The target is a TipAS antibiotic-recognition domain-containing protein from Planctomycetia, possibly a single domain of it.

Target sequence: MNDAEIIPRSYQKWRECITVRCGFPLTRSFVTARLEELRNPKHPKTSEFAQKYGSEYLQQVISWFEQAERSAS

Starting nanobody, numbered sequentially along the chain: QVQLVESGGGLVQAGGSLRLSCAASGSISSLSRVGWYRQAPGKQRELVAVITSGGSTKYADSVEGRSTISSDNAKNTVYLQLSSLKPEDTAVYYCNAYKALFGGGGVVLEYWGQGTQVTVSS

All structures and binding effects described here are computed predictions, not measurements.

## Round 1: positions 32 and 100

The binder takes two swaps, serine 32 to alanine in CDR1 and alanine 100 to proline in CDR3. Both original residues rest on target Cys22, and Ser32 also meets Phe24. With these swaps, predicted affinity is about the same, and the starting design remains the baseline.

Both new residues touch Cys22 and Phe24. Binder Phe102 and Gly106 lose backbone hydrogen bonds to the target, possibly offsetting the added packing.

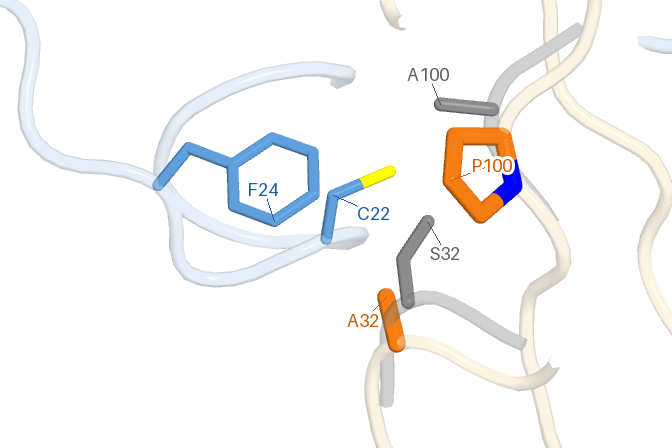
Serine 32 to alanine and alanine 100 to proline beside Cys22 and Phe24, with old side chains gray, new ones orange and target residues blue. These views use one predicted model apiece and draw its polar contacts as dashes; a bond that most other predictions lack is treated as absent in the text.

## Round 2: positions 103 and 104

In CDR3, glycine 103 to histidine accompanies glycine 104 to asparagine. The glycines make backbone hydrogen bonds to target Arg34 and Trp14, respectively. The binding outlook is likely negative, and the pair is dropped.

Both bonds disappear, and the new residues only graze the target around Arg34. The loop may need glycine's flexibility, though neither swap is tested alone.

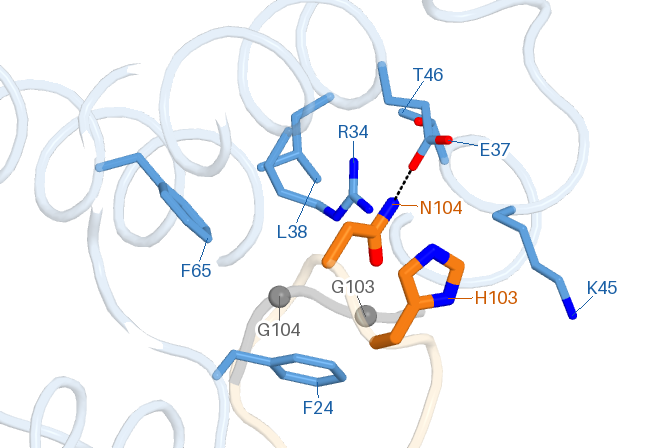
Glycine 103 to histidine and glycine 104 to asparagine near target Arg34, Glu37 and Phe65.

## Round 3: position 108

The swap is valine 108 to isoleucine in CDR3. The valine pairs its backbone with target Ile6 and lies against Cys17 and Cys22. According to the structural model, binding is essentially unaffected, so valine stays.

Isoleucine keeps these contacts and adds packing on Ile6 and Arg21. Its extra carbon appears to fit without conferring an advantage.

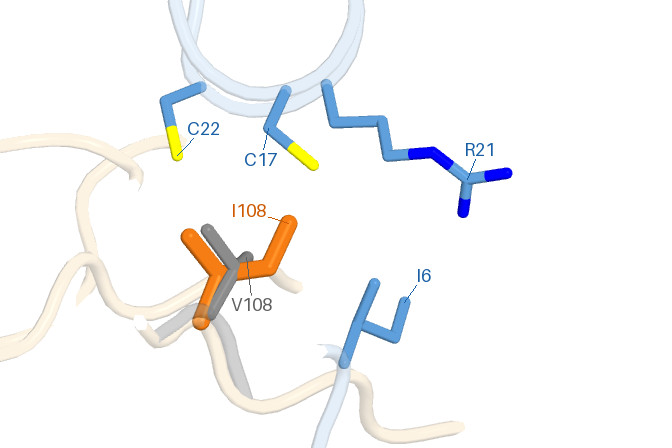
Valine 108 to isoleucine among target Ile6, Cys17, Arg21 and Cys22.

## Round 4: position 109

Leucine 109 to proline alters a CDR3 residue that leans on target Glu5. Predicted affinity falls sharply, and the swap is discarded.

No reliable bound arrangement emerges. The flanking binder residues, Val108 and Glu110, pair with the target strand at Ile6 and Ala4. Proline, with its constrained backbone and missing amide hydrogen, probably disrupts that pairing.

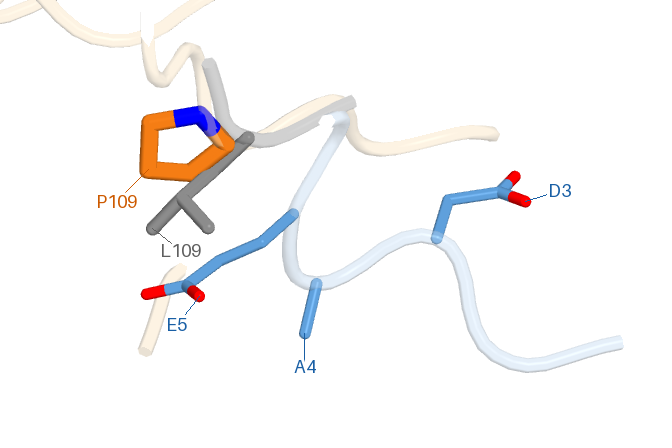
Leucine 109 to proline beside target Asp3, Ala4 and Glu5.

## Round 5: positions 33 and 100

Arginine 33 to tyrosine in CDR1 comes with alanine 100 to valine. The arginine hydrogen-bonds to the backbone of target Val20, and the alanine touches Cys22. The outlook for binding is likely negative, leaving the baseline unchanged.

Tyr33 lies on target Arg21 without the Val20 bond, while Val100 meets Cys22 and Phe24. The binder shifts, and its Val107 leaves target Glu5 and Ile7. Added bulk at either position could be responsible.

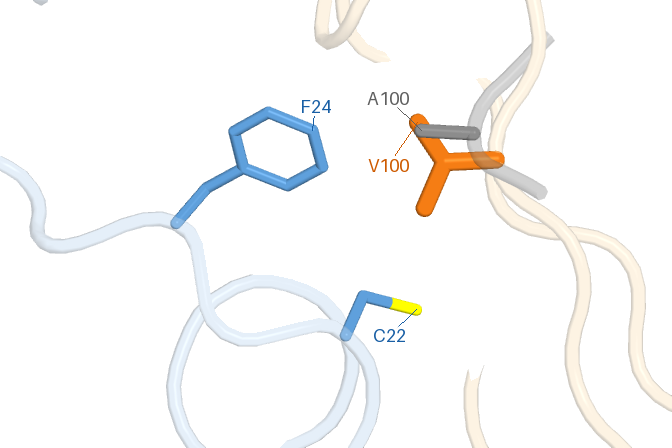
Alanine 100 to valine beside target Cys22 and Phe24.

## Round 6: position 109

Leucine 109 to tyrosine replaces the side chain resting on target Glu5. In the structural model, this increases binding, and the variant becomes the baseline.

Tyr109 extends along target Asp3, Ala4 and Glu5. Its broad ring plausibly covers this polar strand better than leucine while leaving the backbone free to pair. Elsewhere, binder Ser32 gains a hydrogen bond to the backbone of target Arg21.

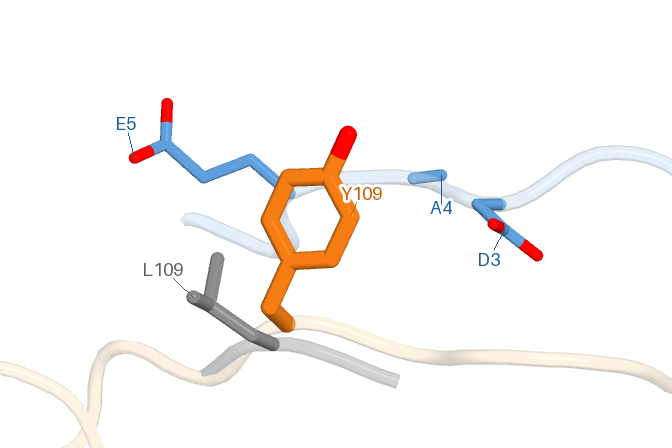
Leucine 109 to tyrosine along target Asp3, Ala4 and Glu5.

## Round 7: position 100

Alanine 100 to proline is now made alone, at the binder's contact with target Cys22. Predicted affinity climbs, and Pro100 joins Tyr109 in the baseline.

Proline keeps the Cys22 contact, and binder Tyr98 gains a hydrogen bond to target Arg21. The ring may steady CDR3 in a useful shape. The benefit seems to depend on context, since round 1, with Ala32 and Leu109, shows none.

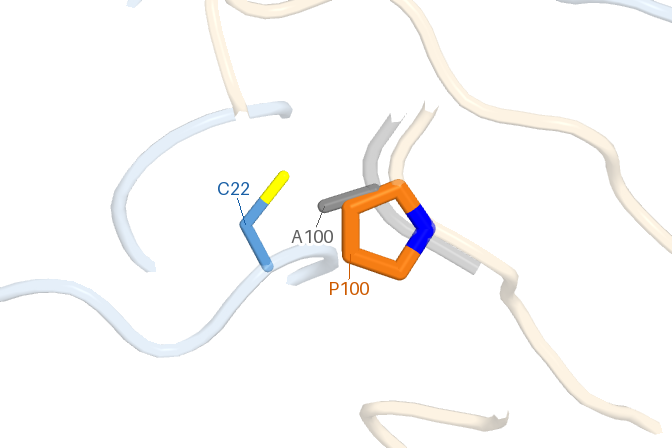
Alanine 100 to proline against target Cys22.

## Round 8: positions 33 and 106

Arginine 33 to proline is combined with glycine 106 to arginine in CDR3. Arg33 touches target Val20, while Gly106 brushes Ile6, Pro8, Trp14, Cys17 and Ile18. The binding outlook is likely strongly negative, and neither swap is kept.

The model cannot place this variant with confidence. Arginine may be too large and charged for the nonpolar surroundings of position 106, or proline may distort the end of CDR1.

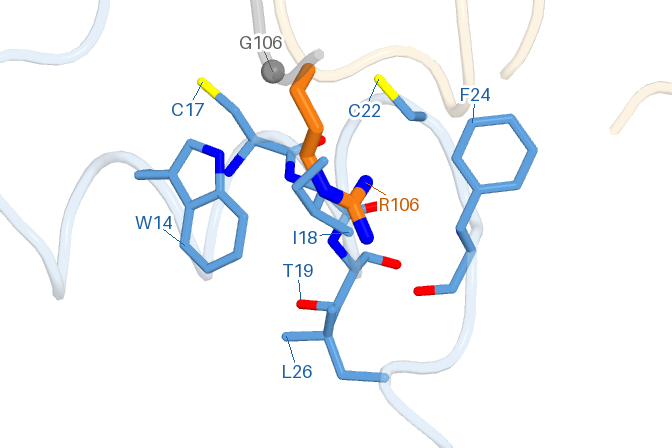
Glycine 106 to arginine, overlaid on the earlier design's pose, near target Trp14, Cys17 and Ile18.

## Round 9: positions 32 and 101

The swaps are serine 32 to aspartate and, in CDR3, leucine 101 to phenylalanine. Ser32 bonds to the backbone of target Arg21 and touches Cys22, while Leu101 meets Glu5. According to the model, binding decreases greatly, so the baseline stands.

No dependable pose is found. A charge beside Cys22 or crowding at position 101 could explain this, but the effects cannot be separated.

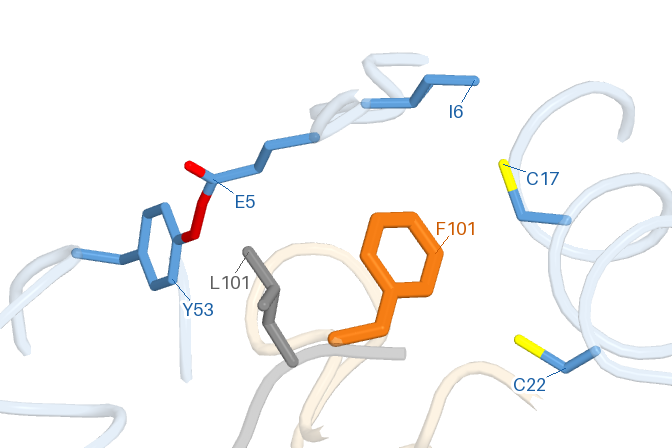
Leucine 101 to phenylalanine near target Glu5, Ile6 and Tyr53.

## Round 10: position 105

Glycine 105 to phenylalanine changes a CDR3 residue whose backbone hydrogen-bonds to target Trp14. Computed affinity is roughly preserved, and glycine is retained.

Phe105 keeps the bond and reaches target Arg34, Glu37, Leu38, Lys45 and Phe49, while binder Tyr98 loses its bond to Arg21. There appears to be room for a ring, but filling it brings no net gain.

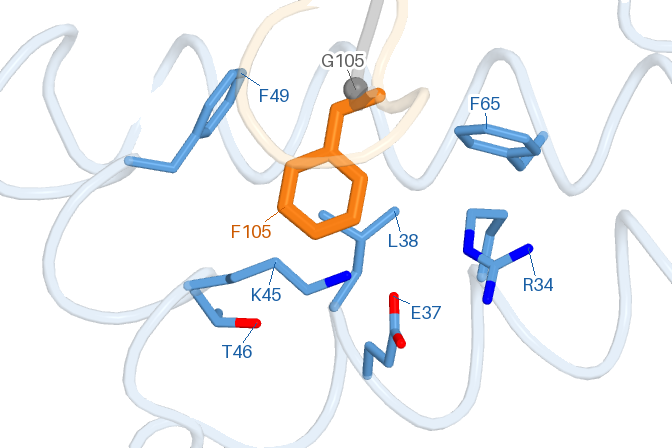
Glycine 105 to phenylalanine among target Arg34, Glu37, Leu38, Lys45 and Phe49.

## Round 11: position 108

The swap is valine 108 to leucine. In this baseline, the valine pairs with the backbone of target Ile6 and contacts Ile6 and Arg21. The binding outlook is likely negative, and leucine is set aside.

Leu108 holds these contacts and adds Cys17, but binder Leu101 and Val107 lose target Glu5, and Tyr109 loses Asp3. Valine and isoleucine branch at the beta carbon, which favors an extended strand, so leucine may support the pairing less well.

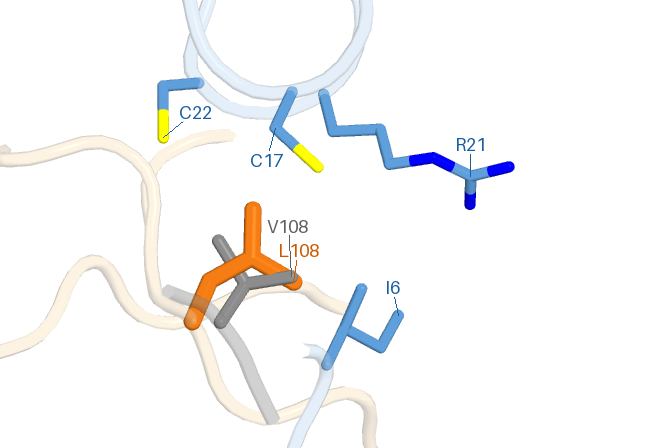
Valine 108 to leucine among target Ile6, Cys17, Arg21 and Cys22.

## Round 12: position 108

Valine 108 to phenylalanine puts a ring where the valine meets target Ile6 and Arg21. The structural model indicates decreased binding, and valine remains.

The backbone pairing survives, but the ring lies against target Pro8, Cys17, Ile18 and Cys22. Binder Ser32 and Tyr98 both lose their hydrogen bonds to Arg21, suggesting that the bulk unsettles neighboring contacts.

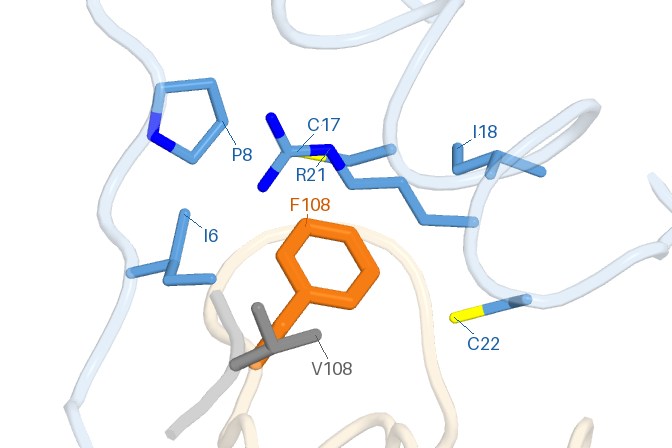
Valine 108 to phenylalanine near target Pro8, Cys17, Ile18 and Cys22.

## Round 13: position 108

Valine 108 to arginine brings a charge to the same site by target Ile6 and Arg21. Predicted affinity drops steeply, and the swap is not carried forward.

The binder has no well-defined placement. A long cationic side chain probably suits neither the largely nonpolar site nor the nearby charge of Arg21.

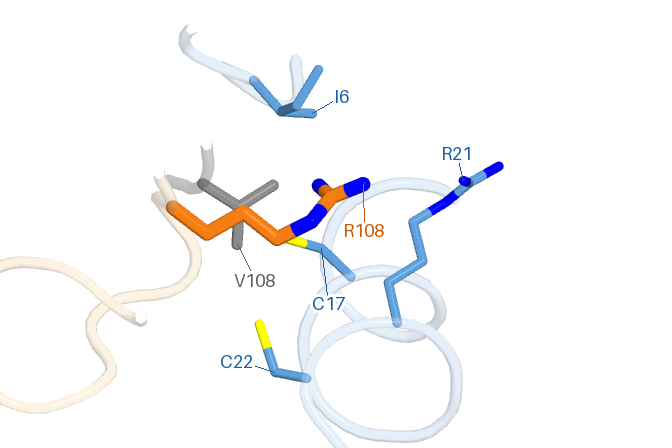
Valine 108 to arginine among target Ile6, Cys17, Arg21 and Cys22.

## Round 14: position 107

Valine 107 to lysine replaces a CDR3 residue nestled against target Glu5, Ile7, Phe49 and Tyr53. The outlook for binding is likely very negative, and the baseline holds.

The predicted complex is too uncertain to assign contacts. Although Glu5 offers an opposite charge, burying lysine among the hydrophobic and aromatic residues presumably costs more than it returns.

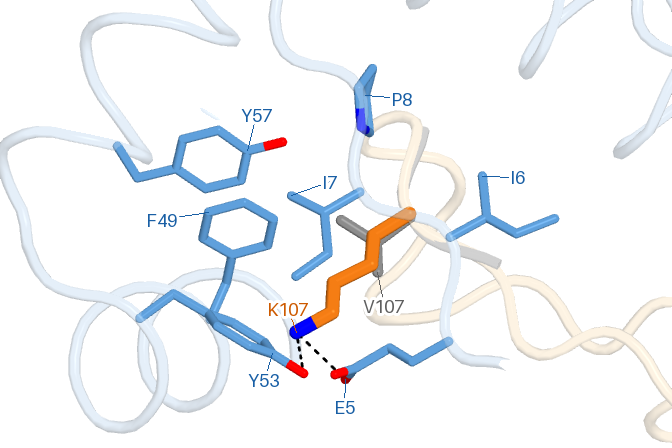
Valine 107 to lysine near target Glu5, Ile7, Phe49 and Tyr53.

## Round 15: positions 32 and 33

Serine 32 to alanine is paired with arginine 33 to lysine. Ser32 bonds to the backbone of target Arg21 and touches Cys22, while Arg33 rests on Val20. According to the model, binding increases, and both swaps enter the baseline.

Ala32 gives up the hydrogen bond but contacts Cys22 and Phe24. Lys33 bonds to the Val20 backbone and lies along Arg21 and Cys22, and binder Pro100 now reaches Phe24. The slimmer pair may seat more closely on this helix end, though neither swap can be credited alone.

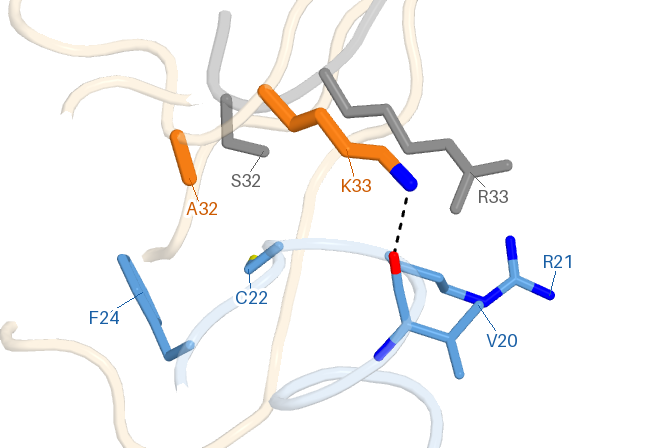
Serine 32 to alanine and arginine 33 to lysine beside target Val20, Arg21, Cys22 and Phe24.

## Round 16: position 98

Tyrosine 98 to glutamate changes a CDR3 residue that both lies against and hydrogen-bonds to target Arg21. Predicted affinity falls markedly, so tyrosine stays.

Glu98 forms a salt bridge with Arg21 and still touches it, but binder Ala32, Val107 and Val108 lose packing on target Phe24, Tyr57 and Ile6, respectively. The ring may give structural support that a charge pair cannot replace.

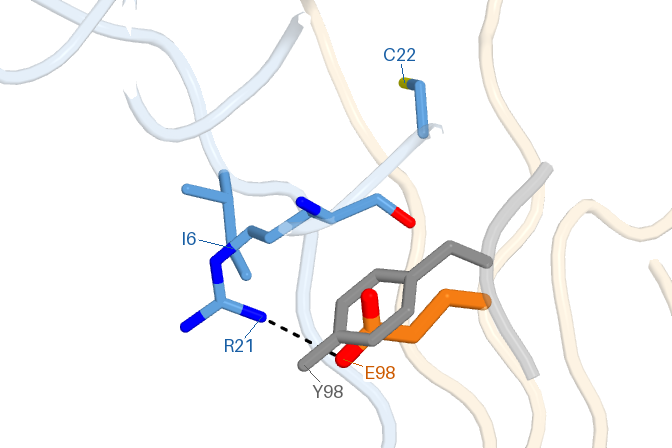
Tyrosine 98 to glutamate near target Ile6, Arg21 and Cys22.

## Round 17: position 108

Valine 108 to isoleucine is made on the current baseline, where the valine pairs with target Ile6 and touches Ile6, Cys17 and Cys22. The binding outlook is likely neutral, and valine is kept.

Isoleucine preserves these contacts and adds Arg21. As in round 3, the two beta-branched residues appear interchangeable.

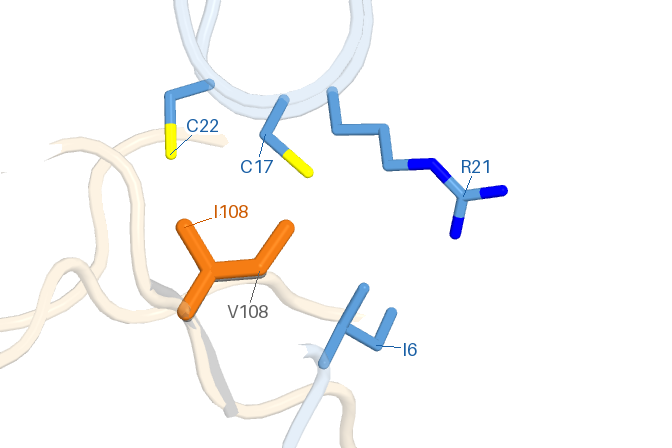
Valine 108 to isoleucine beside target Ile6, Cys17, Arg21 and Cys22.

## Round 18: positions 58 and 105

Lysine 58 to arginine in CDR2 accompanies glycine 105 to phenylalanine. Lys58 has no consistent target contact, and the Gly105 backbone bonds to target Trp14. The model leaves binding about the same, and neither swap is adopted.

Arg58 also makes no lasting contact. Phe105 keeps the Trp14 bond and occupies the same site as in round 10, again apparently tolerated without benefit.

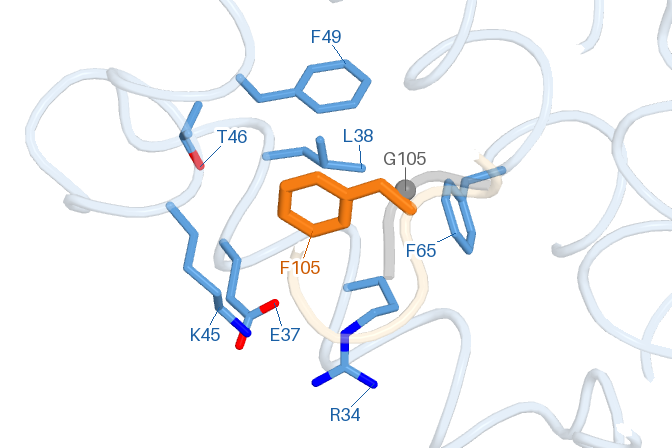
Glycine 105 to phenylalanine beside target Arg34, Glu37, Leu38, Lys45 and Phe49.

## The resulting design

The best design is the round 15 baseline, carrying Ala32, Lys33, Pro100 and Tyr109. Its interface is modelled with confidence, and it is predicted to bind far better than the starting nanobody.

Final sequence: QVQLVESGGGLVQAGGSLRLSCAASGSISSLAKVGWYRQAPGKQRELVAVITSGGSTKYADSVEGRSTISSDNAKNTVYLQLSSLKPEDTAVYYCNAYKPLFGGGGVVYEYWGQGTQVTVSS

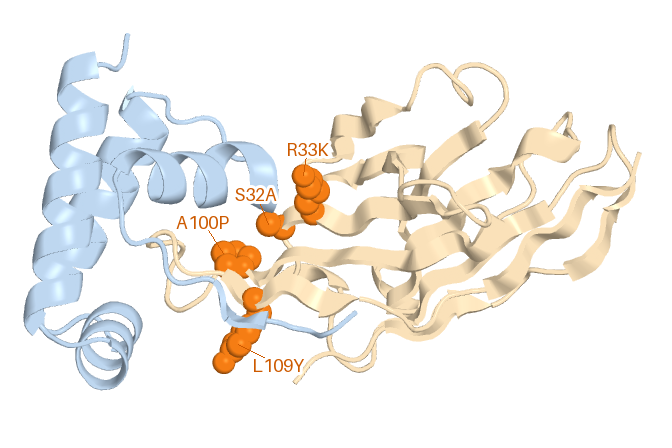
The whole final complex, with the target pale blue, the binder pale orange and side chains that differ from the start as orange spheres.

## What the target wants

The predictions favor a CDR3 that pairs with the target's N-terminal strand, binder Val108 with Ile6 and Glu110 with Ala4. Position 108 prefers valine or isoleucine, and position 109 does best with tyrosine. Binder Val107 and Phe102 supply hydrophobic packing around target Phe49 and Tyr53, while framework Arg45, Tyr94 and Trp112 contact target Met1.

At the target's Val20 to Phe24 patch, the predictions favor compact Ala32 together with Lys33, along with Pro100. Target Arg21 is better served by tyrosine than glutamate at binder position 98, and already has a salt bridge from binder Glu110. Position 105 accepts glycine or phenylalanine, while the glycines at 103, 104 and 106 are safest retained, although they are changed only in combinations.

The swaps to avoid, by these predictions, are proline at 109, positive charge at 107 or 108, leucine or phenylalanine at 108, and glutamate at 98. Additional contacts alone are a poor guide to predicted affinity on this target.